Researcher: The target is a transposase-like protein from Hyphomicrobiales, possibly just one domain of it: MLHGAFYRNVFSHVPSTRVREVSHMLKAIHAQESRAAADEKARTVIADLRASRMAKAAHLVEQAVHETLACYTFRTIRSSAS

The starting binder is a nanobody, numbered sequentially along its chain: QVQLQESGGGLVQAGESLRLSCAASGGTDSISVMGWFRQAPGKEREFVASIRVLLGATYAMDFVKGRFTISRDNSKNTLYLQMNSLKPEDTAVYYCAAIRWGRRTTREEGYDYWGQGTQVTVSS

Predicted complex (target, then binder):
């Protein structure tokens, strides 16, 4: 799975009692209809993780999530040149 | 599945205050936003206010701005609506609602989960 390493890295910086919540947040980034929507969701996830005192997890998402969004390139580019 | 239960409605006189509560249970770790809606007799349900669960940022419609305050107690999974300076026009059934993290796009309207509602009646 393309996203598995990303999820595992983030979970390693999250209290075990918060992993289900963070899992919902991370999966939401990859459940969007376009790259633009995924980028916006990622910004929301990063902000909310920081507000919840999970700053290391937020930093990991901020640094690595861009590399996980390649799937949207094939969904949202239909008629344009690269 | 998330379950939402409102309480705190009742009959009050114009100018008085009332606080609504919404207890959330069942998978609340999937919720990103909670909000309040209201529906007066013969009218469509309308959005009142919302809060981002983790960030704490709030938004309220202009028709209640300065009078209603939305807040949440994270430790109890409970959403509140403090309603001050109530007017007869605020008479409605008030609903608690929630959006889950996985909801697609900011273009989609509506909320994923709804409570049963609590009646607020403001007499003149």
């Amino acid at each position: 799975m393309l996203h598995g390493a990303f999820y595992r890295n983030v979970f390693s910086h999250v209290p075990s009692t918060r992993v289900r919540e963070v899992s919902h947040m991370l999966k939401a980034i990859h459940a969007q209809e376009s790259r633009a929507a995924a980028d916006e969701k990622a910004r929301t996830v990063i902000a909310d993780l920081r507000a919840s005192r999970m700053a290391k997890a937020a930093h990991l998402v901020e640094q690595a999530v861009h590399e996980t969004l390649a799937c949207y390139t094939f969904r949202t580019i239909r008629s344009s040149a690269s | 599945q998330v379950q939402l239960q409102e309480s705190g409605g009742g009959l009050v006189q114009a100018g008085e205050s009332l606080r609504l509560s919404c207890a959330a249970s069942g998978g609340t770790d999937s919720i990103s936003v909670m909000g309040w809606f209201r529906q007066a007799p013969g009218k469509e349900r309308e959005f009142v206010a919302s809060i981002r669960v983790l960030l704490g940022a709030t938004y309220a419609m202009d028709f209640v701005k300065g009078r209603f305050t939305i807040s949440r107690d994270n430790s109890k999974n409970t959403l509140y609506l403090q309603m001050n300076s109530l007017k007869p026009e605020d008479t409605a059934v008030y609903y608690c609602a929630a959006i889950r993290w996985g909801r697609r796009t900011t273009r989609e309207e509506g909320y994923d989960y709804w409570g049963q509602g609590t009646q607020v009646t403001v007499s003149s």

Modeller: Every structure and binding outcome here is a computational prediction, not an assay result.

Researcher: Would a binder with phenylalanine in place of Leu55, in CDR2, be predicted to bind less well than the starting design?

Modeller: Yes, far less well. Leucine only grazes the target's Ala47, Asp48 and Ala51, and with phenylalanine no reliable complex emerges. A large, nonpolar ring may fit poorly beside that acidic side chain. Leu55 stays.

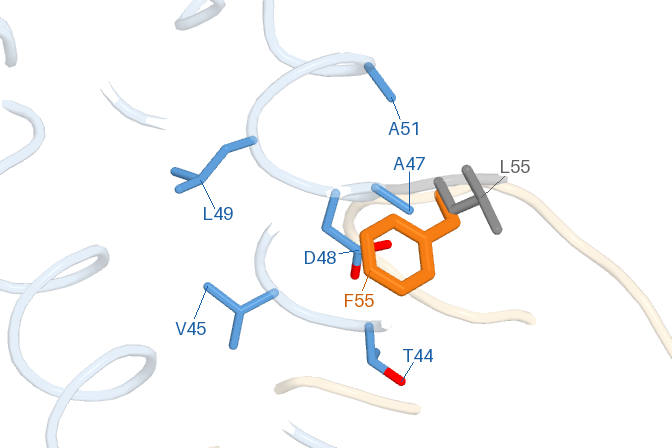
Phenylalanine in place of Leu55, overlaid on the earlier pose near target Ala47, Asp48 and Ala51, with the old side chain gray, the new one orange and target residues blue. Each close-up shows one of several predicted models, with close polar atoms joined by dashes; the description keeps to bonds found in a majority of the models.

Researcher: In which direction does aspartate in place of Trp101, in CDR3, push predicted binding?

Modeller: Sharply downward. Tryptophan lies against the target's His24, Met25, Lys41, Thr44, Val45 and Asp48, and its backbone hydrogen-bonds to Lys41. The variant has no dependable pose, probably because aspartate gives up that broad cover and brings negative charge near Asp48.

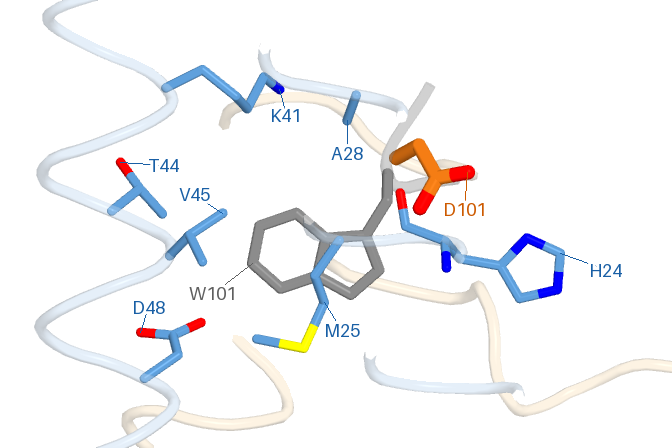
Aspartate in place of Trp101, overlaid on the earlier pose near target His24, Met25, Lys41 and Asp48.

Researcher: Is binding expected to be better with phenylalanine in place of Leu54, in CDR2?

Modeller: Yes, better. Leucine touches the target's Glu21, Met25 and Asp48. Phenylalanine keeps those, reaches Arg18, Val22, Leu49, Ser52 and Met54, and hydrogen-bonds to Arg18 through its backbone. The ring seems to fill a largely hydrophobic pocket, outweighing a lost contact between the binder's Trp101 and Asp48. This becomes the best design so far, which later changes build on.

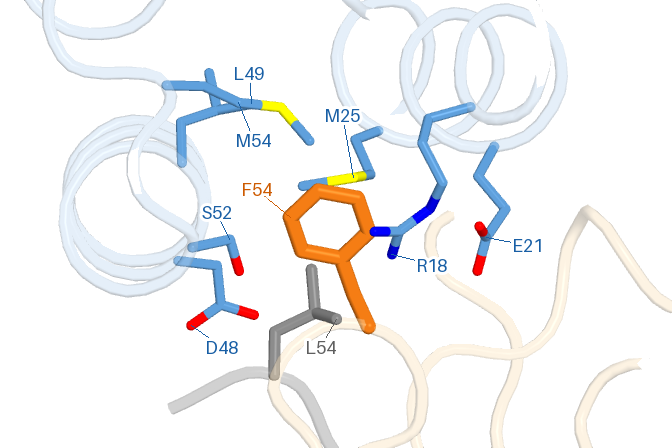
Phenylalanine in place of Leu54, with target Arg18, Met25, Leu49 and Met54.

Researcher: Would tyrosine in place of Arg107, in CDR3, weaken predicted binding relative to the best design so far?

Modeller: Yes, greatly. In this design the arginine rests against the target's Glu33 and forms a salt bridge with it. With tyrosine the binder finds no convincing placement. Either the missing charge or the bulky ring could be responsible.

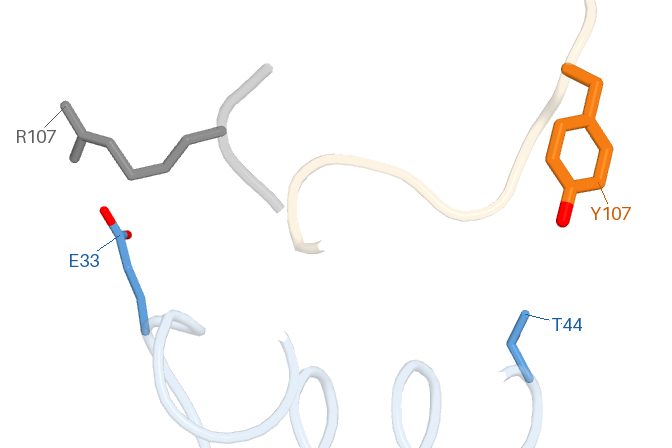
Tyrosine in place of Arg107, overlaid on the earlier pose near target Glu33 and Thr44.

Researcher: Which way does isoleucine in place of Phe54 move predicted binding?

Modeller: Downward. Isoleucine retreats to the target's Glu21, Met25 and Asp48, just as leucine had, and loses the backbone bond to Arg18. The binder's Trp101 touches Asp48 again, but that apparently cannot replace the ring's reach. Phe54 stays.

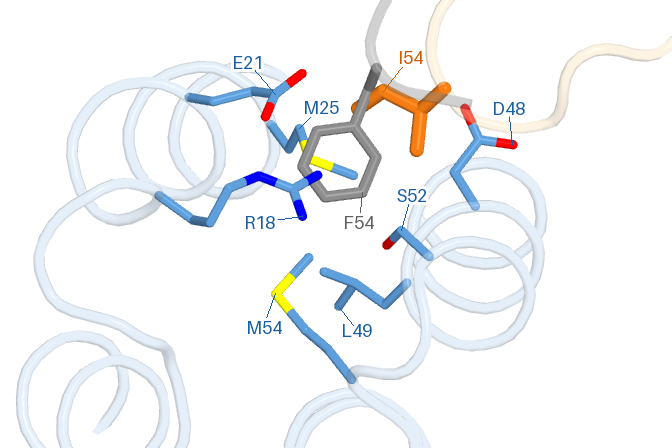
Isoleucine in place of Phe54, with target Arg18, Glu21, Met25 and Asp48.

Researcher: Does the modelled binding improve with lysine in place of Ser30, in CDR1?

Modeller: No, it is far worse. Serine sits against the target's His24, while the lysine variant has no trustworthy pose. A long, charged side chain may be hard to accommodate there.

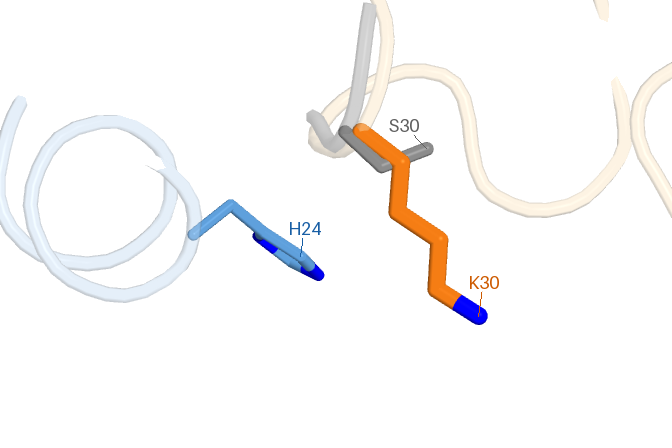
Lysine in place of Ser30, overlaid on the earlier pose near target His24.

Researcher: Would a variant with methionine in place of Arg104, in CDR3, be expected to bind less well?

Modeller: Yes, much less well. Here Arg104 lies against the target's Glu33 and pairs with its charge. Methionine is also long and flexible, but neutral, and gives no reliable complex. That suggests the polar, positive tip matters.

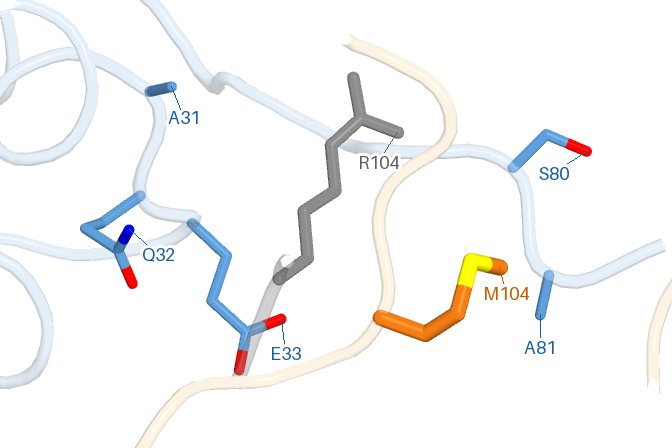
Methionine in place of Arg104, with target Ala31, Gln32 and Glu33.

Researcher: In which direction does tyrosine in place of Phe54 push computed binding?

Modeller: Steeply downward, with no settled pose. Tyrosine adds only a hydroxyl, but phenylalanine is already surrounded by target residues including Val22, Met25, Leu49 and Met54. The hydroxyl may lack room or a hydrogen-bond partner among them.

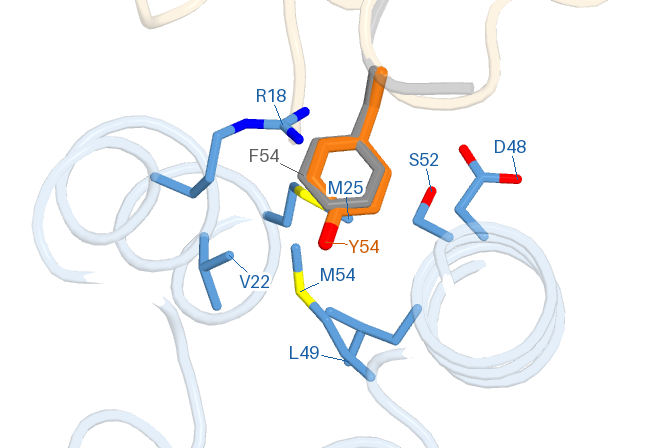
Tyrosine in place of Phe54, overlaid on the earlier pose near target Val22, Met25, Leu49 and Met54.

Researcher: Is the binder predicted to do better with valine in place of Arg52, in CDR2?

Modeller: No, far worse. Arginine forms a salt bridge with the target's Asp48. Valine is short and uncharged, which probably explains why the variant cannot be placed with confidence.

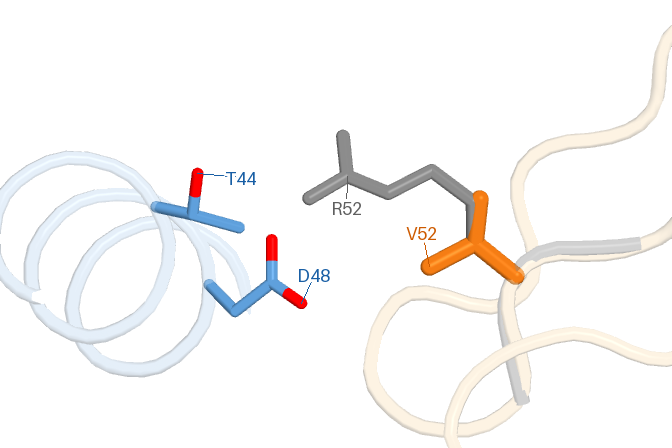
Valine in place of Arg52, overlaid on the earlier pose near target Thr44 and Asp48.

Researcher: Would histidine in place of Leu55 be predicted to bind less well than the best design so far?

Modeller: No, it would bind far better. Leucine at this point rests only on the target's Ala51. Histidine keeps that contact, adds Asp48 and Ser52, and hydrogen-bonds to Asp48, while the binder's Trp101 regains its own contact with Asp48. A polar partner for that aspartate seems to be what leucine and phenylalanine cannot supply. The best design so far now carries Phe54 and His55.

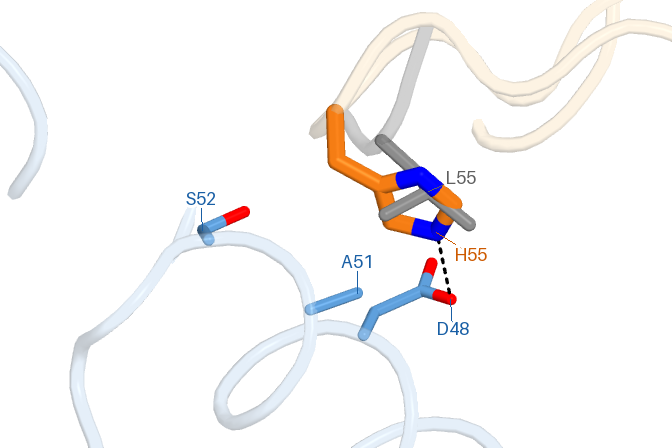
Histidine in place of Leu55, with target Asp48, Ala51 and Ser52.

Researcher: Where does serine in place of Arg107 take predicted binding?

Modeller: Nowhere much; it stays about level. In the current design Arg107 has no lasting contact with the target, and neither does serine. Its charge looks dispensable here. Tyrosine's earlier cost may reflect its bulk, or the salt bridge that Arg107 makes in that earlier design. Arg107 is kept.

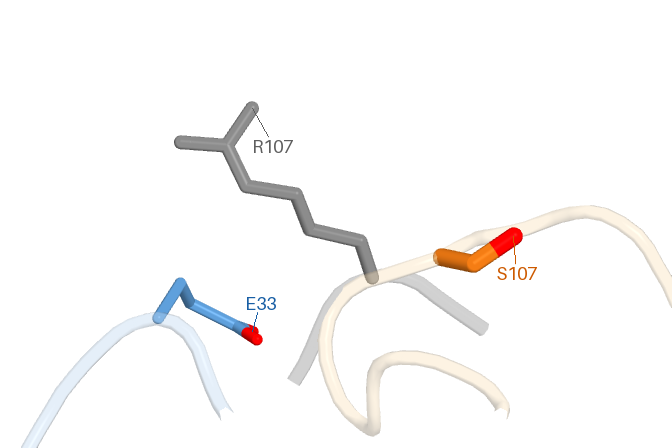
Serine in place of Arg107, with target Glu33.

Researcher: Is binding expected to improve with glycine in place of Ser30?

Modeller: No, it is much worse, with no credible pose. Glycine removes the side chain next to the target's His24 and may loosen CDR1. Since lysine also fares badly, the site seems to suit something small, though a lone contact hardly explains so large a loss.

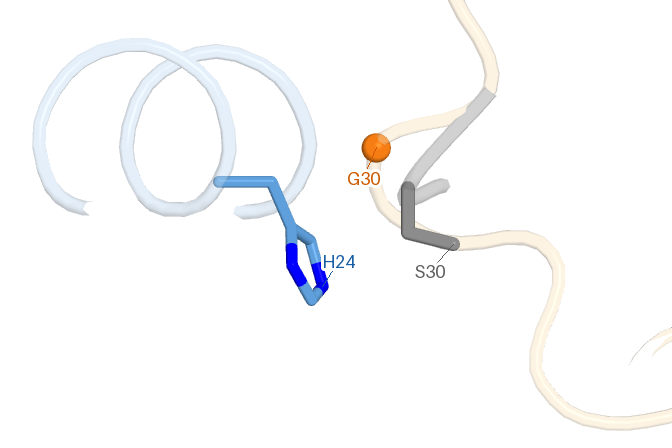
Glycine in place of Ser30, overlaid on the earlier pose near target His24.

Researcher: Would valine in place of Phe54 lower predicted binding?

Modeller: Yes, by a lot. Valine keeps none of phenylalanine's contacts steadily, the binder shifts, and its Asp29 comes off the target's Glu21. Valine is presumably too short to anchor the loop in the pocket.

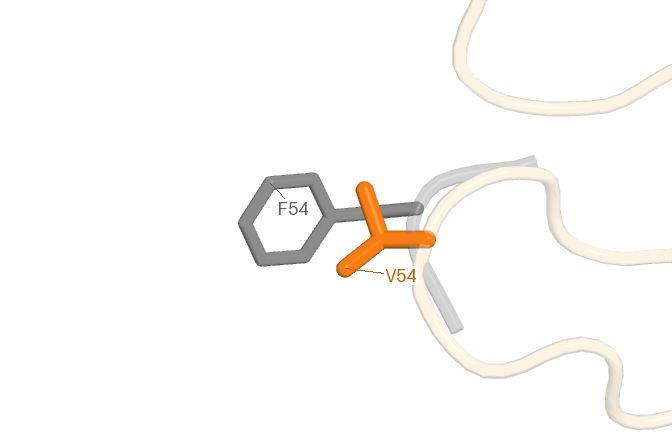
Valine in place of Phe54, with the old binder overlaid on the new pose and no target residue near enough to draw.

Researcher: In which direction does aspartate in place of Arg52 push modelled binding?

Modeller: Far downward, leaving no dependable complex. Arginine now both leans on the target's Asp48 and forms a salt bridge with it. Aspartate would turn that attraction into likely repulsion.

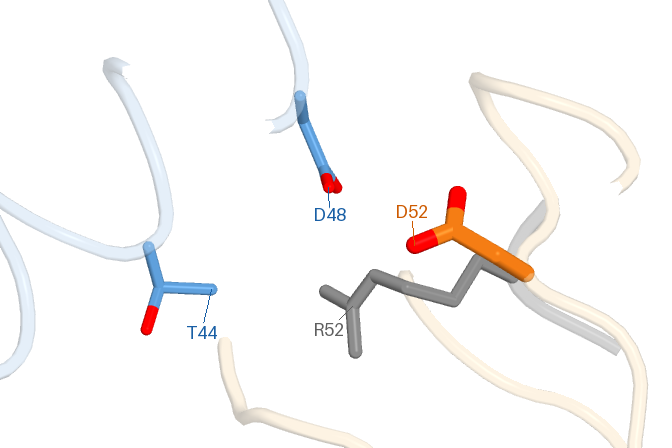
Aspartate in place of Arg52, overlaid on the earlier pose near target Thr44 and Asp48.

Researcher: Does the binder have better predicted binding with tyrosine in place of Asp29, in CDR1?

Modeller: No, about the same. Both side chains lie against the target's Arg20 and Glu21. Neither the negative charge nor the larger ring appears decisive, and Asp29 stays.

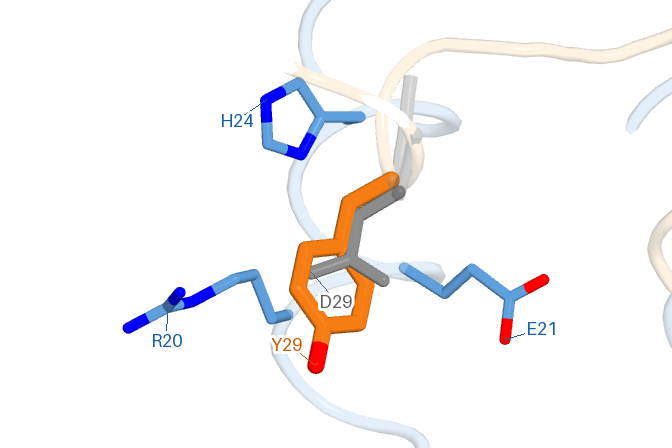
Tyrosine in place of Asp29, with target Arg20, Glu21 and His24.

Researcher: Would a variant with tyrosine in place of Arg103, in CDR3, be expected to bind less well?

Modeller: Yes, far less well, and its placement is uncertain. Arg103 hydrogen-bonds to the target's Gln32 and Lys41 through its backbone. Tyrosine has the same backbone atoms, so the contacts do not directly explain the loss. The side chain may influence the loop's shape.

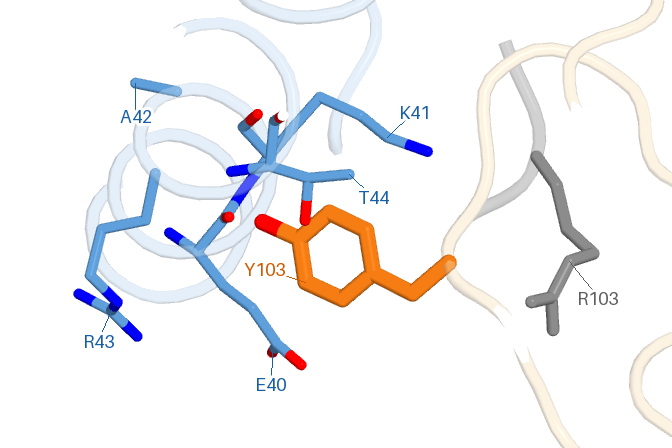
Tyrosine in place of Arg103, overlaid on the earlier pose near target Glu40, Lys41 and Thr44.

Researcher: Which way does asparagine in place of His55 move predicted binding?

Modeller: Neither way; it is about the same. Asparagine keeps the hydrogen bond to the target's Asp48 and the contact with Ala51, but gives up histidine's packing against Asp48 and Ser52. This points to the hydrogen bond mattering more than the ring. His55 remains.

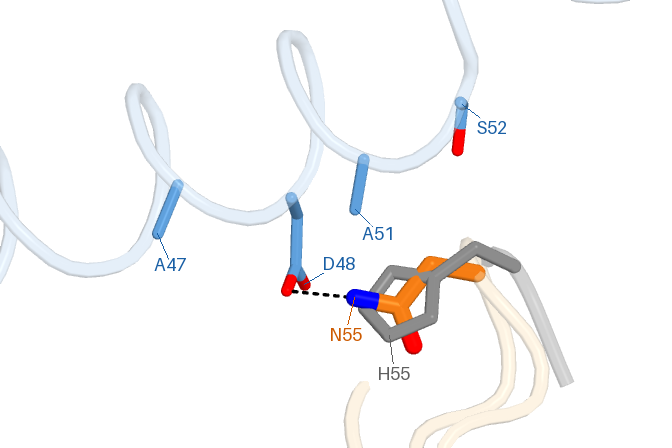
Asparagine in place of His55, with target Asp48, Ala51 and Ser52.

Researcher: Is computed binding better with lysine in place of Arg103?

Modeller: No, far worse. The backbone bonds to the target's Gln32 and Lys41 disappear, and lysine merely brushes Lys41 and Thr44. The binder's Asp29 also loses contact with target Arg20 and Glu21. Positive charge alone seems insufficient, and arginine's particular shape may help hold CDR3 in position.

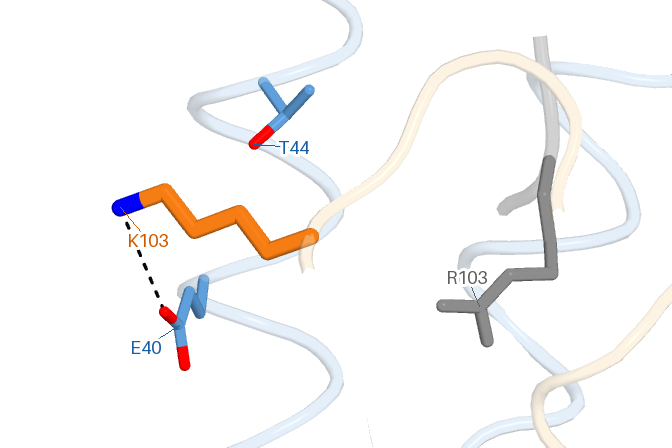
Lysine in place of Arg103, with the old binder overlaid on the new pose near target Glu40 and Thr44.

Researcher: Would serine in place of Arg52 leave predicted binding weaker than in the best design so far?

Modeller: Yes, much weaker, with no reliable pose. Serine is polar, but like valine and aspartate it lacks the reach and positive charge for a salt bridge with the target's Asp48. That shared lack is the likely cause.

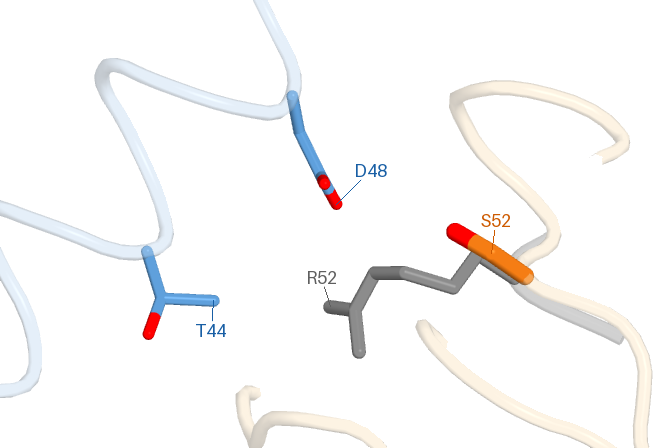
Serine in place of Arg52, overlaid on the earlier pose near target Thr44 and Asp48.

Researcher: Which design comes out best overall?

Modeller: The one with phenylalanine in place of Leu54 and histidine in place of Leu55. It is predicted to bind far better than the starting design, with moderate confidence in its interface. Its sequence is: QVQLQESGGGLVQAGESLRLSCAASGGTDSISVMGWFRQAPGKEREFVASIRVFHGATYAMDFVKGRFTISRDNSKNTLYLQMNSLKPEDTAVYYCAAIRWGRRTTREEGYDYWGQGTQVTVSS

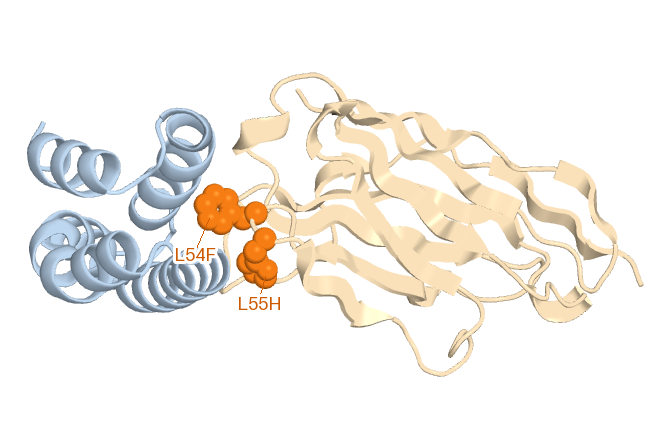
The whole final complex, with the target pale blue, the binder pale orange and the changed side chains as orange spheres.

Researcher: What does this target want from a binder?

Modeller: The predictions favor hydrophobic rings against its helices and polar partners for its Asp48. Binder position 54 does best with phenylalanine, reaching target Val22, Met25, Leu49 and Met54. Trp101 covers the neighboring surface, including His24, Met25 and Val45. Around Asp48, they favor arginine at binder position 52 and a hydrogen-bonding histidine or asparagine at 55.

They also favor keeping the binder's Ser30, Arg103 and Arg104. In the final model, Arg103 through Thr106 hydrogen-bond along the target's Ala31, Gln32 and Glu33, though the threonines' importance is untested. Binder position 29 tolerates tyrosine, and 107 tolerates serine.

The changes to avoid, on these predictions, are aliphatic side chains or tyrosine at 54, nonpolar ones at 55, aspartate at 101, tyrosine at 107, lysine or glycine at 30, and giving up the arginines at 52, 103 or 104.